# Mutating a minibinder against an archaeal oxidoreductase subunit

The target was the gamma subunit of an archaeal 2-oxoacid:ferredoxin oxidoreductase.

Target sequence: MREINLRISGRGGQGIVLAGKILGTAIAKSGKEVMYTQEYGSRARGGVVYSDLIISDSEVNEVLIEEADVLVVMSQNAFNTQLHILKEQGTLIVNGDLVALEGTLNTSNVEVVPFTTLGRNAGHEKTANMAMIAYLNERFDFIPEEDLKRAMQESLSVMLEENRKAFELGRTKATASKDNSTP

Starting binder sequence: MEEEKILFEEEDEEKKRKQVMKEFKDYVELNIVEKKGGLTFIYAFSFKKGKNQLERLKKKAKKIEEVLDSL

Backbone model:
Amino acid sequence: MREINLRISGRGGQGIVLAGKILGTAIAKSGKEVMYTQEYGSRARGGVVYSDLIISDSEVNEVLIEEADVLVVMSQNAFNTQLHILKEQGTLIVNGDLVALEGTLNTSNVEVVPFTTLGRNAGHEKTANMAMIAYLNERFDFIPEEDLKRAMQESLSVMLEENRKAFELGRTKATASKDNSTP
Amino acid sequence: MEEEKILFEEEDEEKKRKQVMKEFKDYVELNIVEKKGGLTFIYAFSFKKGKNQLERLKKKAKKIEEVLDSL
């Protein structure tokens, strides 16, 4: 399996670090190697937060990503500041509820998903991050859905039903996206 | 419910770097935490449990530290 470089980015309060950890540990349990990097500062003032994952069926020798194959932007400031990391014709996934696309993009592979609305429909906007990782896993076939869902359930102790619903809504959204995708 | 066992732990006060190697039920994890420029970074490698897992974690830790030392 080819190595995949993923950056998930947003702002504080969106559970970006937690989402990356759940996804990364689930992938490791499934038998793949993952390097993940999480940045958080000594101040929580709504700056950009990101979680990076390098996922491979073989050994990962890199420590830092240089270019992302997939960039998720969950907030406007993530979109405004993180686009530089996305490789030419890489996949950009945008939380359409919070991000307006502006300027020239280096890719035509753009997926706009209402992650915050999916979380709200599941019962709480804070579950948008679980919808997002379910979307990513279905879209890119990292691991079996059941394995990721189990990792989420084992990691969370609150909003259990809301997170379960958000996960399913995100997965379903990815299935619809794959059906409507054209080159 | 996810139980962890610390396999190795080390702190470098001069570099403000802490390294922890953990074993969970189904996987092992290396964490290196570094404070640089007022920001805290976490670097982690995880993979499924197997033979020689501590040796593999130590090799990953050495690679991470070499990269960090070069920055």

All structures and binding effects described here were predicted by computation, and none was measured.

## Trial 1: Ala44→Lys

The predicted interaction with the target suffered badly under Ala44→Lys. In the binder's fourth strand, Ala44 had rested against target Tyr36 and shared a backbone hydrogen bond with it. The variant could not be placed reliably, suggesting that a long, charged side chain fitted poorly there. The starting design remained the parent sequence.

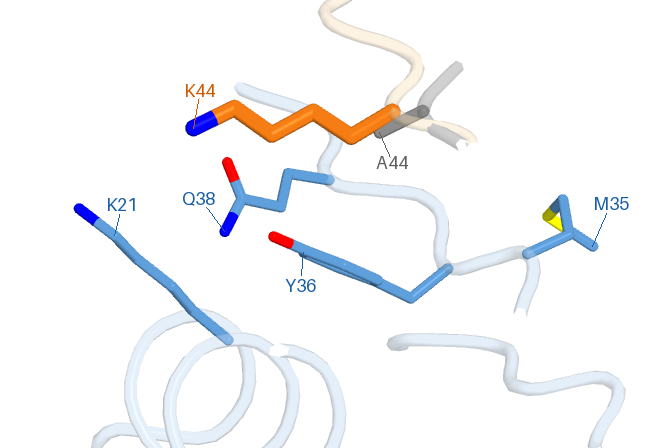
Ala44→Lys is shown with the old side chain gray, the new one orange, and target Lys21, Met35, Tyr36 and Gln38 blue. In every panel, a dashed line is a polar contact in that particular model; a bond that most other predictions lack is treated as absent in the text.

## Trial 2: Ser46→Leu

In the prediction, Ser46→Leu seemed to hurt binding severely. Ser46, on the same binder strand, had paired with the backbone of target Val34. No dependable complex emerged with leucine. Its bulk may have interfered, although the backbone contact alone did not explain the loss.

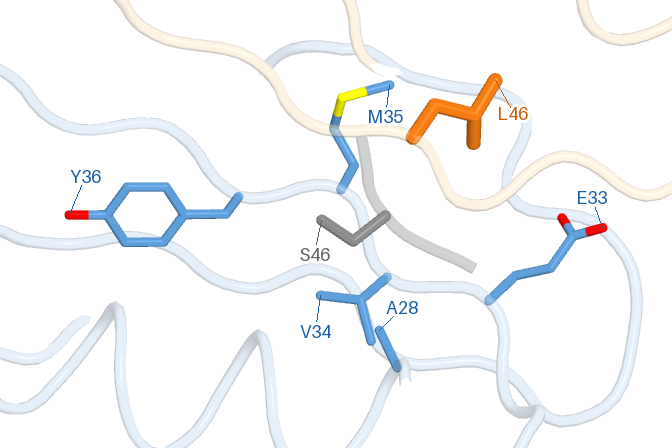
Ser46→Leu is shown with target Ala28, Val34 and Tyr36.

## Trial 3: Phe45→Arg

The Phe45→Arg variant's affinity was estimated to be lower than that of the parent sequence. This fourth-strand phenylalanine had lain against target Glu33 and Met35. Arginine formed a salt bridge with Glu33 but left Met35, and the binder shifted, its Thr40 switching backbone partners from target Tyr40 to Gln38. The charge pair apparently could not make up for lost nonpolar packing and altered strand pairing.

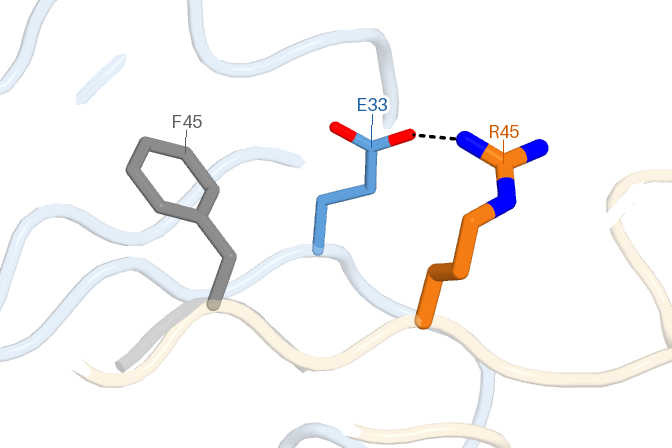
Phe45→Arg is shown beside target Glu33, with the old binder laid onto the new pose.

## Trial 4: Tyr27→Lys

Tyr27→Lys left the design a much weaker binder in the model. From the binder's third strand, tyrosine had touched Thr25 and Lys29 on a target helix. Lysine reached only the like-charged Lys29, and binder Tyr43 lost target Leu64. A broad ring probably covered this helix better.

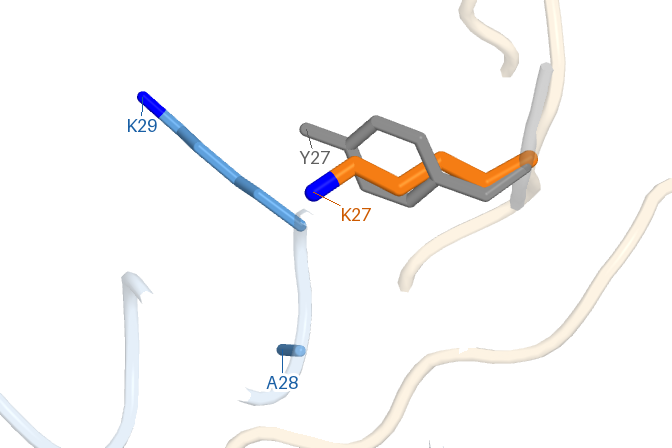
Tyr27→Lys is shown with target Ala28 and Lys29, the old binder overlaid on the new pose.

## Trial 5: Glu29→Asp

With Glu29→Asp, the computed interaction suffered greatly. Binder Glu29, also in the third strand, had hydrogen-bonded to target Tyr36, and the variant's placement was uncertain. Aspartate kept the charge but was one carbon shorter, so reach may have been what mattered.

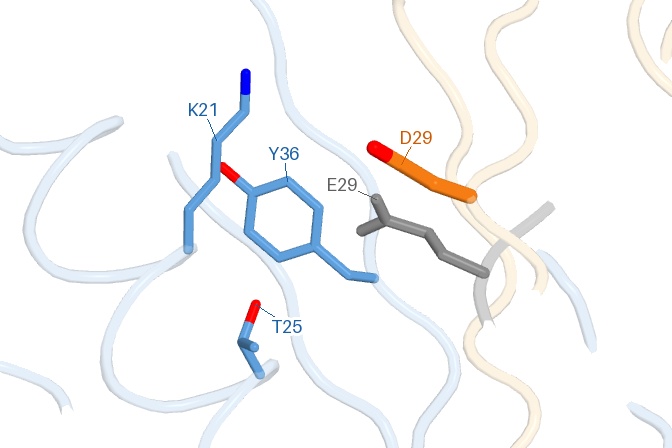
Glu29→Asp is shown with target Lys21, Thr25 and Tyr36.

## Trial 6: Tyr27→Leu

Tyr27→Leu appeared to do serious harm to predicted binding. With the ring that had met target Thr25 and Lys29 removed, no convincing bound arrangement was found. Since neither lysine nor leucine could stand in, the position seemed to need something more specific, perhaps tyrosine's flat aromatic face.

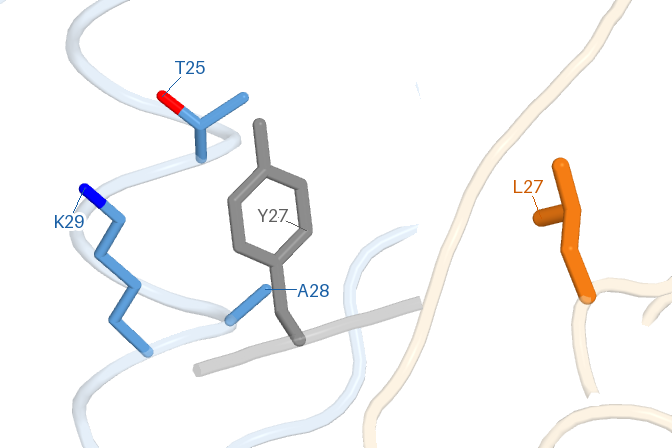
Tyr27→Leu is laid onto the earlier design's pose, beside target Thr25, Ala28 and Lys29.

## Trial 7: Ile42→Ser

Estimated affinity for Ile42→Ser fell below that of the parent sequence. This fourth-strand position kept its backbone hydrogen bond to target Gln38, but serine leaned on Gln38 where isoleucine had met target Tyr40. Losing hydrophobic cover on that ring was a plausible cause, though contacts elsewhere also changed.

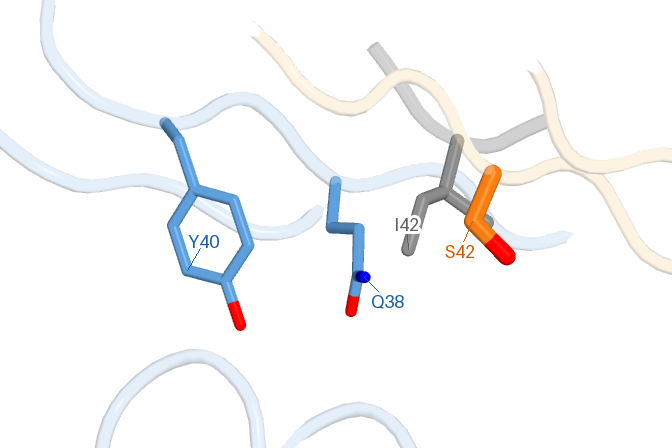
Ile42→Ser is shown with target Gln38 and Tyr40.

## Trial 8: Phe45→Met

Phe45→Met was predicted to leave a far weaker binder. Methionine retained contact with target Met35 but gave up target Glu33. That modest change hardly explained so large a drop, but a flexible chain may have filled the site less well than a rigid ring.

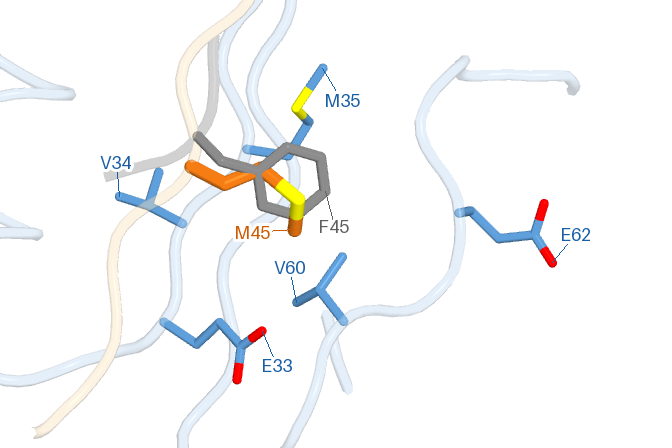
Phe45→Met is shown with target Glu33, Met35 and Val60.

## Trial 9: Ile64→Tyr

The modelled interaction between the target and the Ile64→Tyr variant suffered heavily. Ile64, on the binder's helix, had sat against Val63 in a target loop. The variant had no trustworthy position on the target, possibly because the larger, more polar tyrosine crowded a close aliphatic contact.

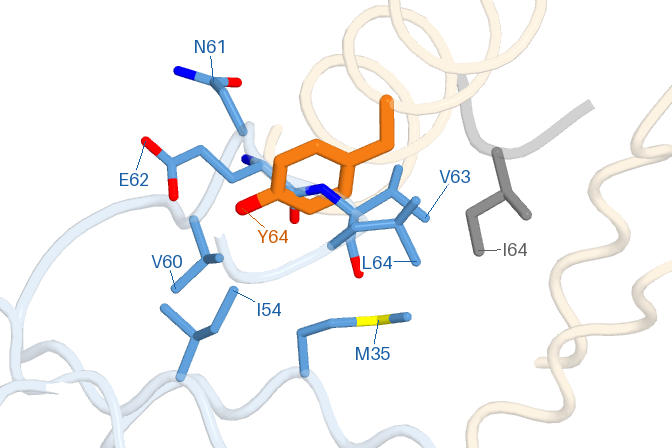
Ile64→Tyr is laid onto the earlier design's pose, with target Met35, Val63 and Leu64.

## Trial 10: Lys48→Leu

As computed, Lys48→Leu seemed to weaken binding sharply. Binder Lys48, in the fourth strand, had touched Gly31 in a target loop, and the leucine variant yielded no reliable complex. That contact offered little explanation. The parent sequence was still the starting design.

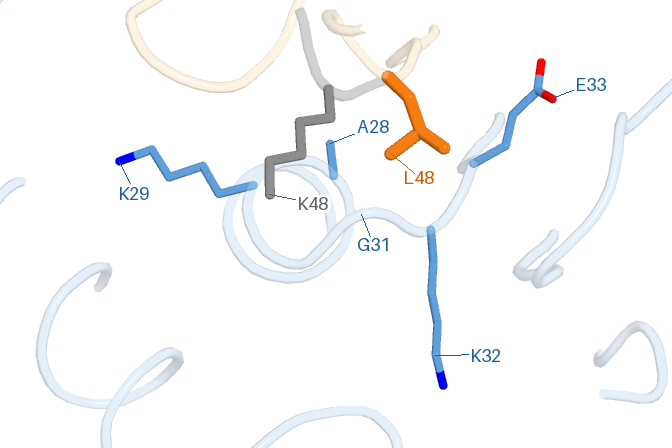
Lys48→Leu is laid onto the earlier design's pose, near target Gly31, Lys32 and Glu33.

## Trial 11: Phe41→Lys

The Phe41→Lys variant's affinity was estimated to be higher than that of the parent sequence. At this fourth-strand position, both side chains lay against target Glu39. A positive charge plausibly suited that acidic neighbour better, although no salt bridge appeared. Binder Tyr27, Tyr43 and Phe47 also gained contacts with target Ala28, Val63 and Glu33, respectively. The mutation was carried forward.

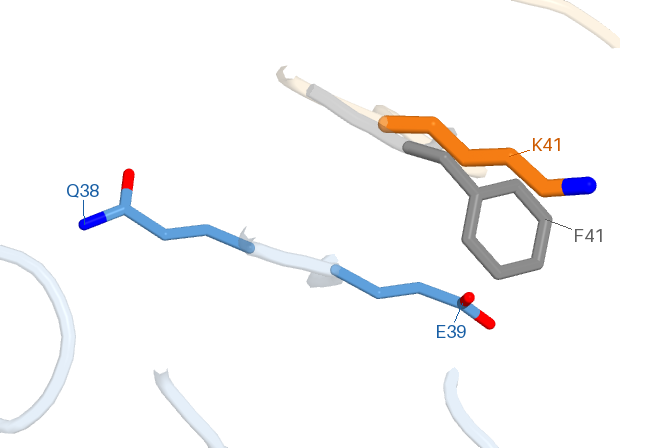
Phe41→Lys is shown with target Gln38 and Glu39.

## Trial 12: Tyr43→Ile

Tyr43→Ile made for a weaker predicted binder than the new parent sequence. From the fourth strand, tyrosine had spanned the target's strand residues Met35 and Thr37 and its loop residues Val63 and Leu64. Isoleucine held only Thr37 and Val63, apparently too short to cover the patch. Although binder Ser46 gained a hydrogen bond to target Tyr36, the mutation was not kept.

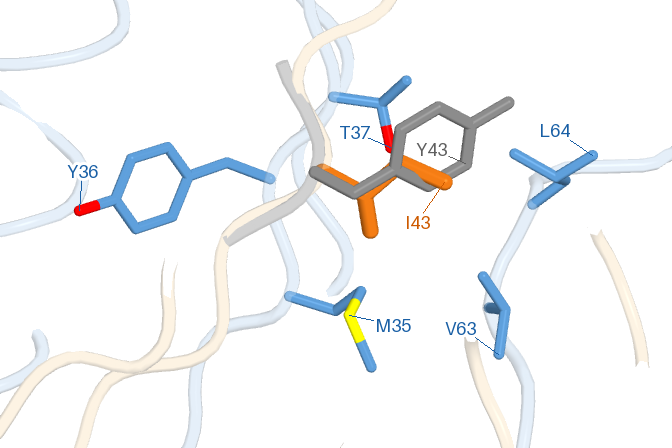
Tyr43→Ile is shown with target Met35, Thr37, Val63 and Leu64.

## Trial 13: Phe45→Tyr

The predicted interaction benefited from Phe45→Tyr. In the parent sequence, phenylalanine had touched only target Met35. Tyrosine added packing against target Glu33, Val34 and Val60, with hydrogen bonds to Glu33 and the Val60 backbone. Unlike arginine or methionine, it preserved the ring while supplying a hydroxyl, which likely outweighed the binder's lost contacts with target Gly31 and Asn61. Tyr45 joined Lys41 in the parent sequence.

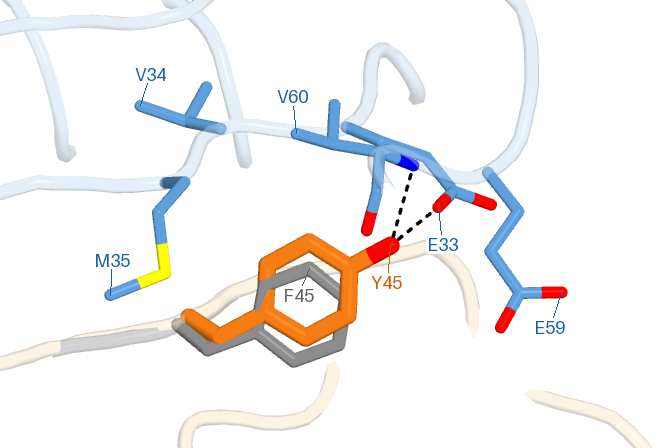
Phe45→Tyr is shown with target Glu33, Val34, Met35 and Val60.

## Trial 14: Phe8→Tyr

Phe8→Tyr seemed roughly neutral for modelled binding. Neither ring, in the binder's first strand, made lasting contact with the target, which probably explained the indifference. Binder Lys48 regained target Gly31 without evident benefit, and the parent sequence stood.

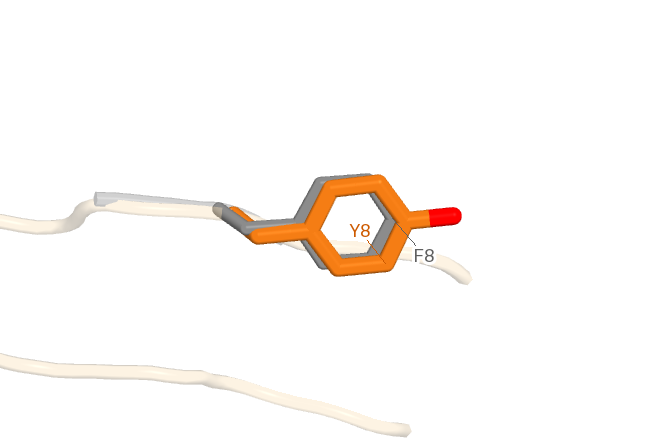
Phe8→Tyr is shown with no target residue close enough to be drawn.

## Trial 15: Ala44→Val

The estimated affinity of Ala44→Val was close to that of the parent sequence. Valine preserved both the backbone hydrogen bond and the packing with target Tyr36, while binder Ile42 and Tyr45 lost packing against target Gln38 and Glu33, respectively. The site appeared to tolerate a small nonpolar group, unlike the earlier lysine. Alanine was retained.

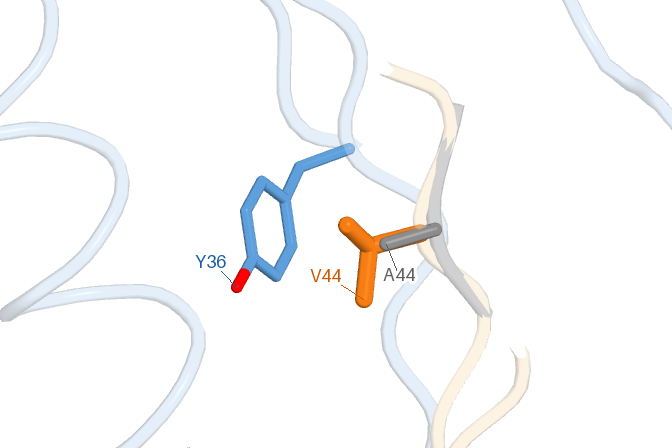
Ala44→Val is shown with target Tyr36.

## Trial 16: Lys41→Arg

Lys41→Arg left an about equally good binder, according to the prediction. Arginine stayed against target Glu39 and added a salt bridge to it, but also came near the positive charge of target Arg43. Attraction and repulsion may have cancelled, and lysine stayed in the parent sequence.

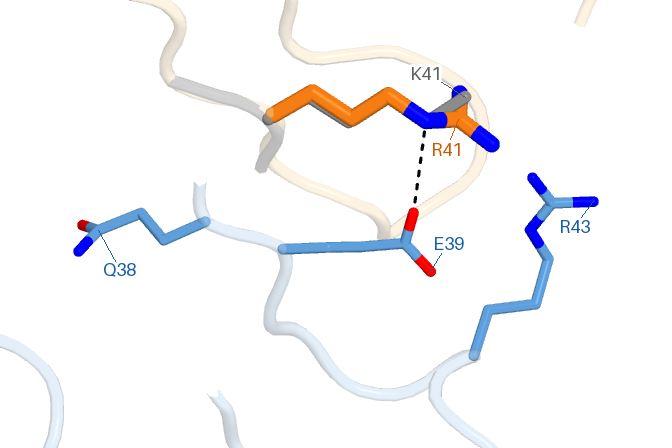
Lys41→Arg is shown with target Gln38, Glu39 and Arg43.

## What the predictions favored

The best design combined Phe41→Lys and Phe45→Tyr. Its interface was confidently modelled, and it was predicted to bind far better than the starting design.

Final binder sequence: MEEEKILFEEEDEEKKRKQVMKEFKDYVELNIVEKKGGLTKIYAYSFKKGKNQLERLKKKAKKIEEVLDSL

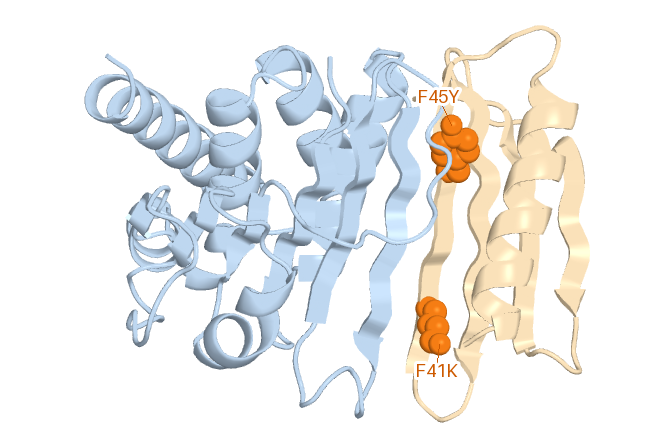
The final complex is shown with the target pale blue, the binder pale orange, and the side chains from Phe41→Lys and Phe45→Tyr as orange spheres.

The predictions favored a binder strand paired along the target, with binder residues 40, 42, 44 and 46 hydrogen-bonded to the backbones of target Tyr40, Gln38, Tyr36 and Val34. On that binder strand they preferred lysine or arginine at 41 beside target Glu39, hydrophobic isoleucine at 42, a broad tyrosine at 43, and alanine or valine at 44. At 45, tyrosine did best, offering both a ring and hydrogen bonds.

Around the strand, they favored binder Tyr27 against the target helix and aliphatic Ile64 against target Val63. Binder Glu29 and Lys48 also appeared worth preserving, although neither held a steady target contact in the final model.

The changes to avoid, by these predictions, were removing the binder's rings at 27, 43 or 45, shortening its side chains at 29 or 42, and placing lysine at 44, leucine at 46 or 48, or tyrosine at 64.